Student: The target is an SRPBCC family protein from a Solirubrobacterales bacterium: MGPVFTEVDVDAPREEIFEYLMDFDTRPFLYGDSVEKFRLLRLDSRGIGAGARWQFKRKKAWADSAITSAEKPRRISERGVTGRYNKTATGTEWEMEESSTGVTKVRISYWTVPTGLAKMLDRMTGGAGWHRRRLNKAGQRLRDAVESGREEKVDVPVAGGNRHATGVA

The starting minibinder is: MNFEDYVLNPEQEAEMEEYVELIEKKLLGNGKVSEEDKKELLAYFKPLGTTLGDIAADMVTVVYEDRKDQ

The two are predicted to dock like this:
């Protein structure tokens, strides 16, 4: 599926938006009611290797996603798995480009990489529109959070309780 | 059915491509999906008595359920 994308202008420098997005604690707010059962995969929610698990409201599809690379202040790349059986490769990309002094254009992209028969089925299913609307809402919430100076940190449950996620590099 | 793990050989891929094109044409070709079109496709695929025919029937059901609320 996809890629689908949205763009939003945020009245803030790229560095501020980058630092906001490097913390996975922000995702429950950005994704809002589009996701359920949100859990951090490790106690430290910030940086490369930080990630979460959640369930999309659409078809109750699971998703695991983590920051796999970043180029400060321009780009944050998330990779993971999604789908009914939690095996479909997926990606999310956050790109920050200065559009004018003190204003950043943020592009959010989302895609999945189906395999086998799922590739043929993906041609016929309409999830792209739902995900595009989800990204539009996330972009608006990102703009609102950064421009208000409001820190949207909430207590987010961590998979496995108080332990570090296995395999943190 | 877990469609992601099902691997086809080239002949099976060609056969499934024909079935997928038929589903696209008959179920999706009129904008909104209809239960009548779903029933017609199932009445075509189920009697084939083949694994690929059964897979195509499952695809019809999945696509109908995905699209009926859009």

Where do they meet?

Tutor: Mainly at a helical stretch of the target carrying Leu117, Ala118, Met120, Leu121, Arg123, Met124 and Thr125. Nearby are its loop residues Arg58, Lys59, Arg84, Tyr85 and Gly126, and strand residues Lys87 and Thr88. The binder uses its N-terminal loop and first and third helices. All structures and effects here are computed, not measured, with each effect resting on a model's assessment of the interface.

Student: The first step is I55L+D66E, in the binder's third helix. Ile55 rests on target Leu117, while Asp66 lies against target Lys59 and Thr125 and forms salt bridges with Arg58 and Lys59. What happens?

Tutor: The pair is predicted to be tolerated, and the starting design remains the current lead. Leu55 keeps its contact, and Glu66 loses only the Arg58 bridge. Both substitutions probably preserve enough of the original chemistry.

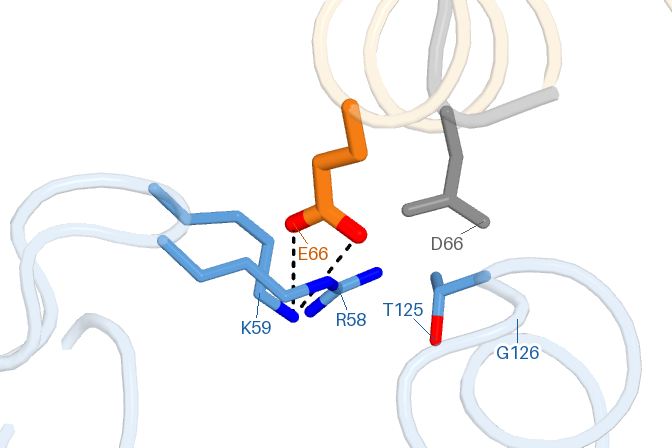
D66E beside target Arg58, Lys59 and Thr125, with the old side chain gray, the new one orange and target residues blue. The close-ups each come from a single predicted structure, whose polar contacts are dashed; only those that persist from model to model count as bonds in the text.

Student: What about V63M+D66G? Val63, in the same helix, touches target Met124, and Asp66 has those two bridges.

Tutor: The modelled interface deteriorates sharply, with no reliable placement of the binder. Methionine might crowd the site, while glycine removes a side chain and can weaken a helix, but neither is isolated.

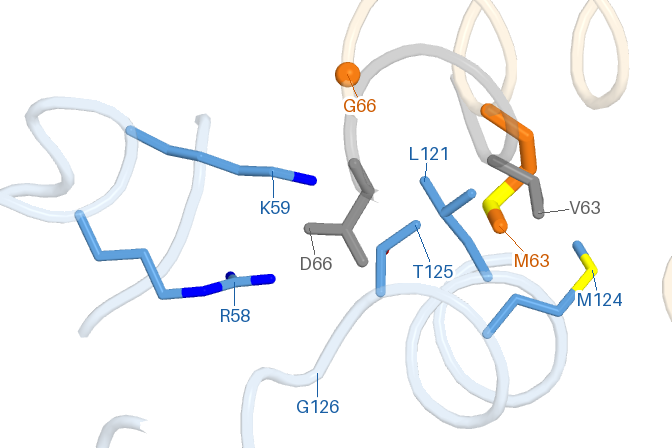
V63M+D66G near target Arg58, Lys59, Met124 and Thr125.

Student: Next is F3M+E13L. Loop residue Phe3 meets target Leu117, Ala118 and Leu121; Glu13, in the first helix, only grazes target Met120.

Tutor: This is predicted to be harmless, so the lead stays. Met3 loses the Ala118 contacts, including a backbone hydrogen bond, but still covers both leucines, which may suffice. Leu13 stays peripheral.

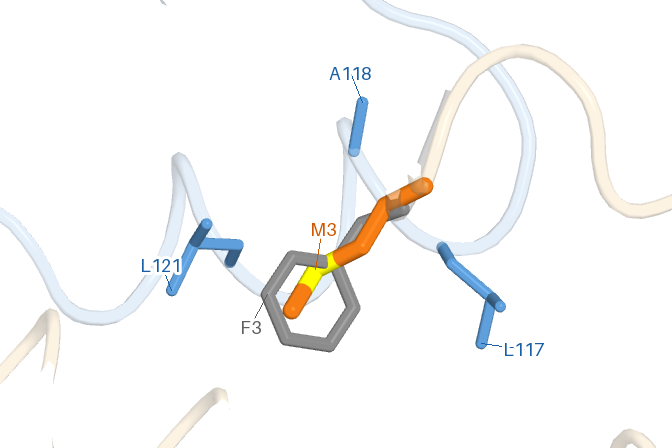
F3M with target Leu117, Ala118 and Leu121.

Student: And E24M+D66V? Glu24, in the first helix, bridges to target Arg123 and lies on Met124. Asp66 still pairs with target Arg58 and Lys59.

Tutor: The modelled interface improves, making this the current lead. Those salt bridges disappear, yet Met24 retains target Met124, and Val66 retains Lys59 and Thr125. Nonpolar contact may outweigh exposed charge pairs here, though the credit cannot yet be divided.

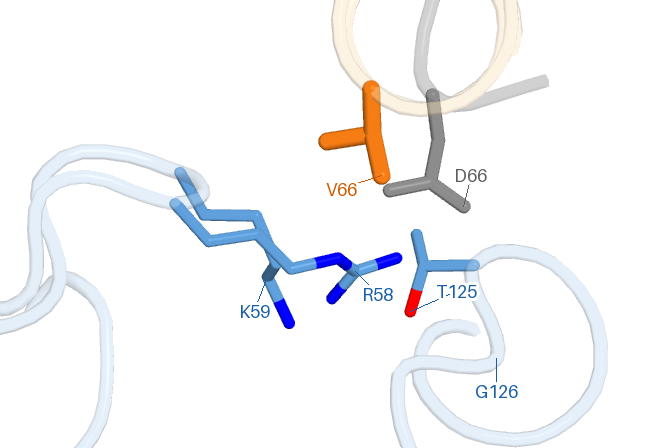
D66V with target Arg58, Lys59 and Thr125.

Student: How about Y6F+V20A? Loop residue Tyr6 touches target Leu117, and first-helix Val20 sits against target Met120 and Met124.

Tutor: The predicted effect is negative. Phe6 keeps its partner, but Ala20 hardly reaches the target. Lost coverage of the methionines is the likelier cause, although the missing hydroxyl could matter.

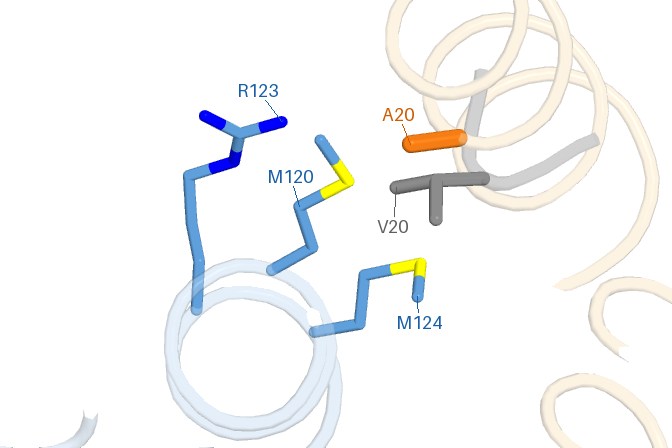
V20A with target Met120, Arg123 and Met124.

Student: Then I55L+R67I. Ile55 contacts target Leu117, and third-helix Arg67 hydrogen-bonds to the backbone of target Met124.

Tutor: That is computed to be unfavorable. Leu55 holds its contact, whereas Ile67 only brushes Met124 and Thr125 and has no side-chain donor. Since I55L appeared in a tolerated pair, suspicion falls on the lost hydrogen bond.

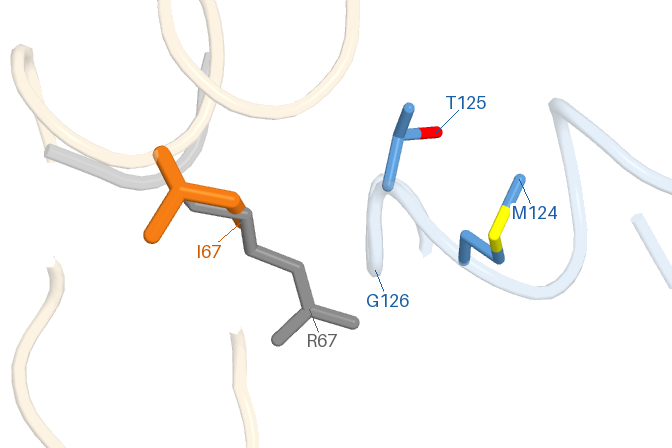
R67I with target Met124, Thr125 and Gly126.

Student: What does V62I do alone? Val62, in the third helix, touches target Arg84 and Leu121.

Tutor: It is predicted to be advantageous and joins the current lead. Ile62 has the same partners, so its extra carbon presumably fills the space between them more snugly.

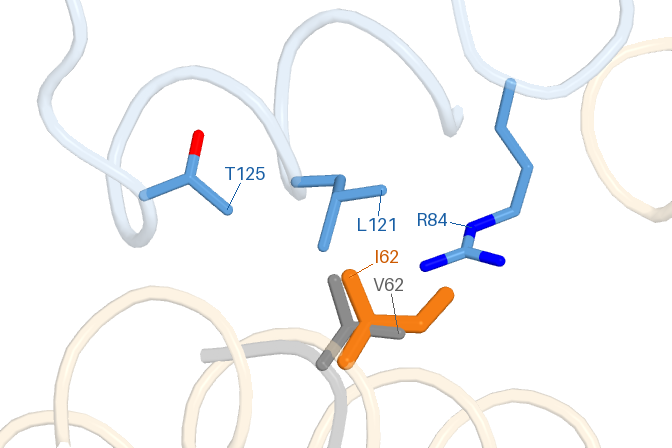
V62I with target Arg84, Leu121 and Thr125.

Student: Now F3M+R67G, where Phe3 covers target Leu117 and Leu121, and Arg67 bonds to the target's Met124 backbone?

Tutor: The combination is predicted to be harmful. Met3 trades Leu121 for target Tyr85, and Gly67 makes no lasting contact. F3M was in a harmless pair earlier, which again suggests that Arg67 matters.

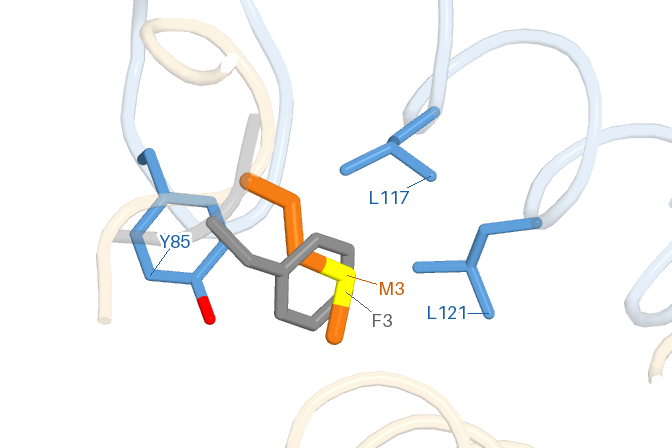
F3M with target Tyr85, Leu117 and Leu121.

Student: Consider I62V+V66D. Ile62 meets target Arg84 and Leu121; Val66 meets target Lys59 and Thr125.

Tutor: The modelled interface deteriorates. Val62 loses Arg84, while Asp66 gains a bridge to target Arg58 and a hydrogen bond to the Gly126 backbone. These polar gains apparently cannot replace the nonpolar fit.

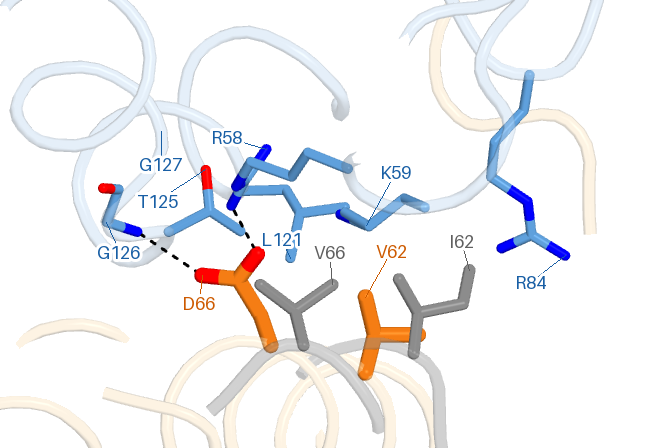
I62V+V66D with target Arg58, Lys59, Arg84, Leu121, Thr125 and Gly126.

Student: And M24E+V66F? Met24 rests on target Met124, and Val66 on target Lys59 and Thr125.

Tutor: This is predicted to be severely damaging. Glu24 recovers its bridge to target Arg123, and Phe66 keeps valine's partners, so the contacts don't explain it. The ring may be too bulky.

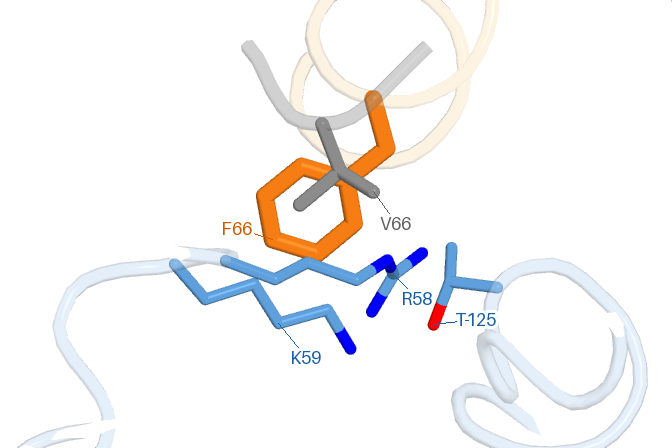
V66F with target Arg58, Lys59 and Thr125.

Student: Next, E17V. Glu17, in the first helix, lies along target Met120 and forms a salt bridge with Arg123.

Tutor: Its predicted effect is negative. Val17 loses the bridge and scarcely reaches Met120. This position seems to need length as well as an acidic tip.

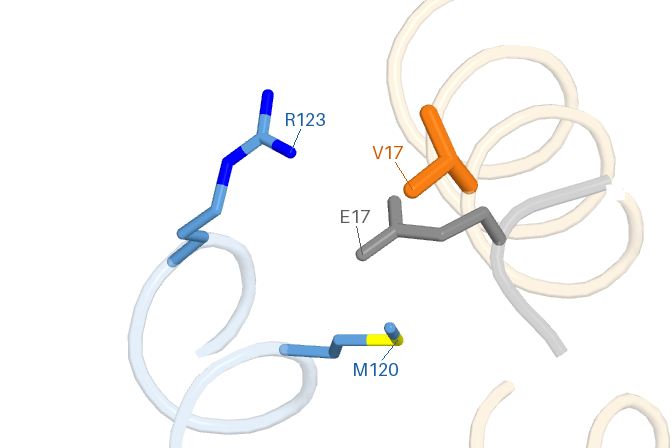
E17V with target Met120 and Arg123.

Student: What of L42V+Q70D? Leu42, in the second helix, has no stable target contact, and terminal Gln70 just skims target Arg58 and Thr125.

Tutor: Together they are computed to be favorable, and both enter the current lead. Asp70 bridges to Arg58, and binder Arg67 now touches Thr125 but also sits near Arg58. The acid may offset those neighboring positive charges. Val42 stays off the interface, though an indirect contribution is possible.

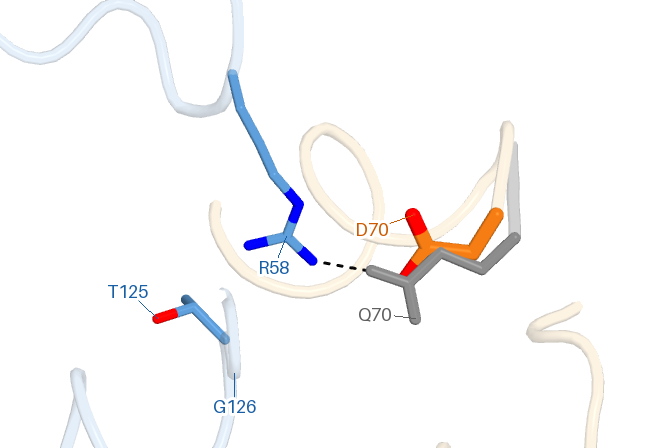
Q70D with target Arg58, Thr125 and Gly126.

Student: How does I62R fare, given that Ile62 sits against target Arg84 and Leu121?

Tutor: It is predicted to be damaging. Arg62 touches both, but brings positive charge close to Arg84, so repulsion is a plausible cause.

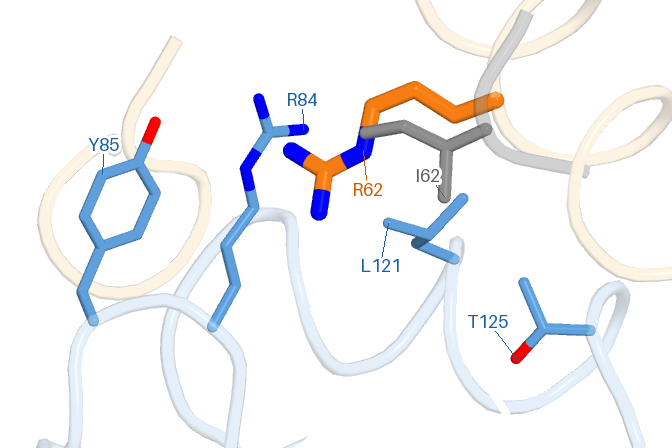
I62R with target Arg84, Tyr85, Leu121 and Thr125.

Student: Then F3Y+I55F. Both original residues touch target Leu117, and Phe3 also reaches Leu121.

Tutor: The modelled interface deteriorates. Both replacements keep Leu117, but Tyr3 loses Leu121. Extra bulk around one leucine, or a hydroxyl in a nonpolar patch, could be responsible.

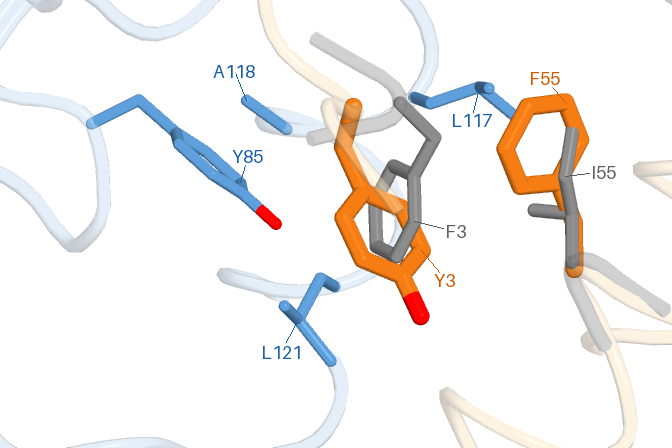
F3Y+I55F with target Tyr85, Leu117, Ala118 and Leu121.

Student: What about D5N+D70Q? Loop residue Asp5 forms a salt bridge with target Lys87, as Asp70 does with target Arg58.

Tutor: The pair is computed to be unfavorable. Asn5 still touches Lys87 and Gln70 grazes Arg58, but both bridges vanish. At least one of these charges probably matters.

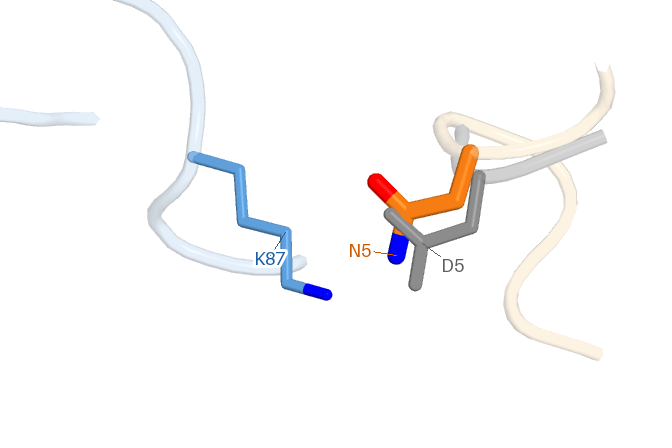
D5N with target Lys87.

Student: And E13D+E17I? Glu13 brushes target Met120, while Glu17 contacts it and bridges to Arg123.

Tutor: The predicted effect is strongly negative. Neither replacement keeps a stable target contact. Losing the bridge fits the E17V result, though it may not explain the whole drop.

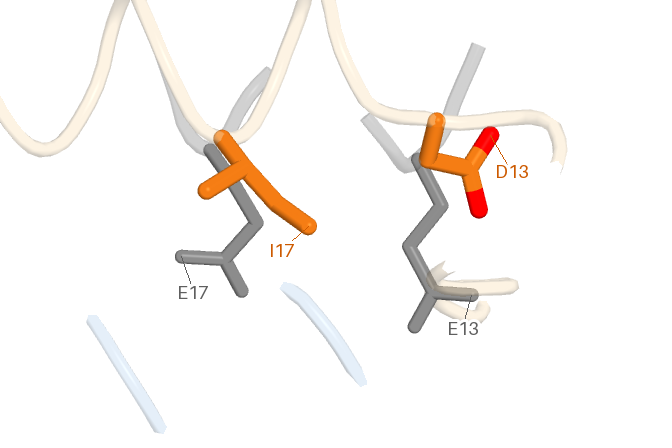
E13D+E17I, with the old binder laid onto the new pose and no target residue close enough to draw.

Student: Now V66D by itself, replacing the valine against target Lys59 and Thr125?

Tutor: It is predicted to be harmful, even though Asp66 bridges to target Arg58 and hydrogen-bonds with Lys59 and Gly126. This isolates valine's advantage over aspartate. Stripping water from a carboxylate may cost more than those bonds repay.

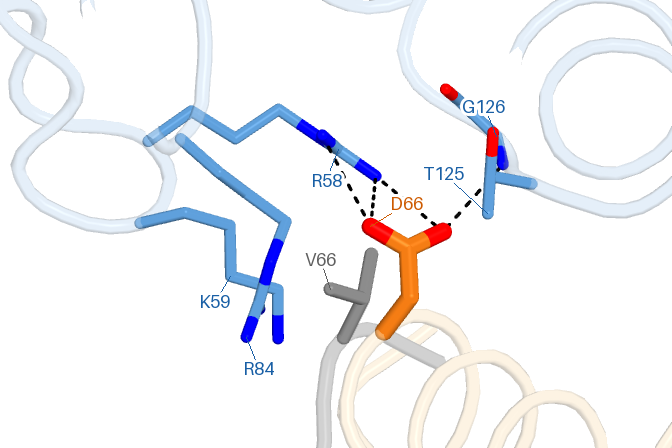
V66D with target Arg58, Lys59, Thr125 and Gly126.

Student: Take F3L+E17D. Phe3 spans target Leu117 and Leu121, and Glu17 engages target Met120 and Arg123.

Tutor: That is computed to be unfavorable. Leu3 exchanges Leu121 for target Tyr85. Asp17 keeps the charge but loses the bridge, probably because it is too short. Either change could contribute.

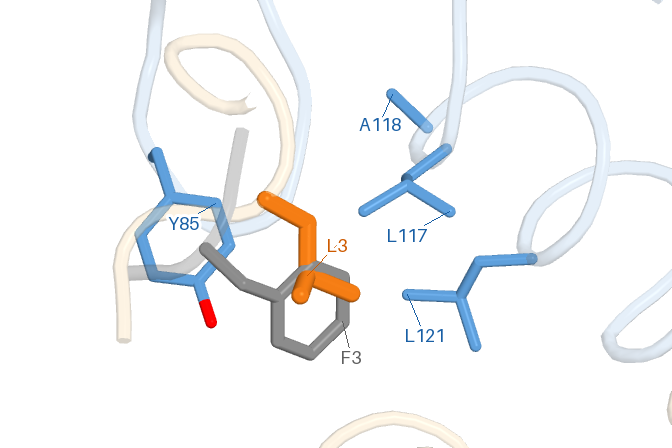
F3L with target Tyr85, Leu117, Ala118 and Leu121.

Student: And M24E+K39E? Met24 lies on target Met124; second-helix Lys39 has no consistent target contact.

Tutor: This is predicted to be tolerated, leaving the current lead unchanged. Glu24 keeps Met124 and bridges to target Arg123, while Glu39 stays clear. Position 24 therefore looks permissive, which points to position 66 behind both the E24M+D66V gain and the M24E+V66F drop.

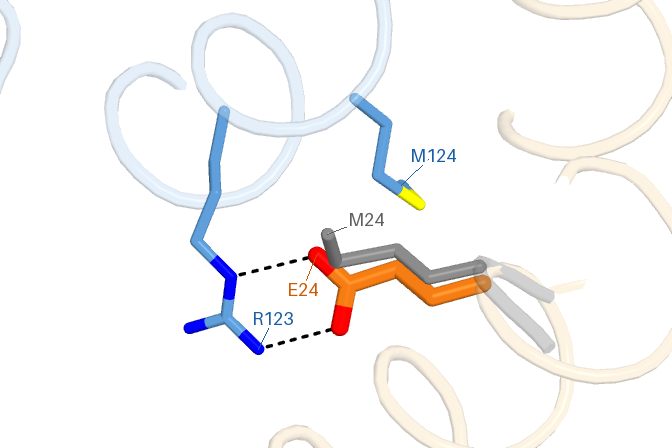
M24E with target Arg123 and Met124.

Student: Which design comes out best overall?

Tutor: The one carrying E24M+L42V+V62I+D66V+Q70D. Its interface is modelled with confidence and predicted to be far better than the starting one: MNFEDYVLNPEQEAEMEEYVELIMKKLLGNGKVSEEDKKELVAYFKPLGTTLGDIAADMVTIVYEVRKDD

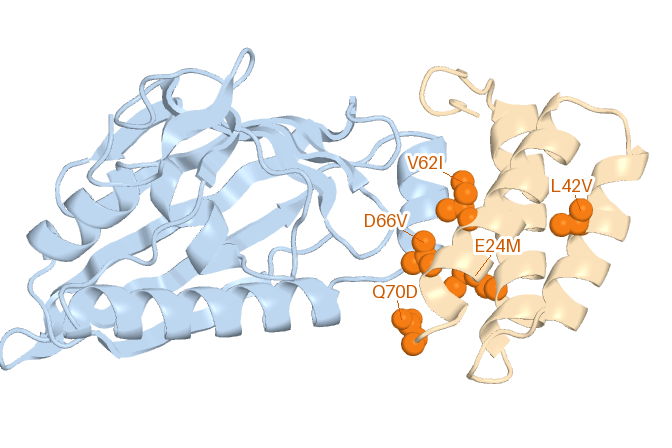
The whole final complex, with the target pale blue, the binder pale orange and side chains that differ from the start as orange spheres.

Student: So what does this target want from a binder?

Tutor: The predictions favor nonpolar coverage of target Leu117, Met120, Leu121 and Met124, supplied by binder Phe3, Tyr6, Leu8, Met16, Val20, Ile23, Leu28, Ile55, Met59, Ile62 and Val63, though several of these are never varied. Around that patch, they favor polar partners for the target: Glu17 for Arg123, Arg67 for the Met124 backbone and, less certainly, Asp5 for Lys87 and Asp70 for Arg58. Position 24 appears to accept methionine or glutamate.

The clearest predicted preferences are isoleucine at 62, valine at 66 and glutamate at 17. The predictions argue against positive charge at 62, aspartate at 66 and valine at 17. From paired substitutions, they also caution against glycine or a large ring at 66, shrinking Val20 and removing Arg67.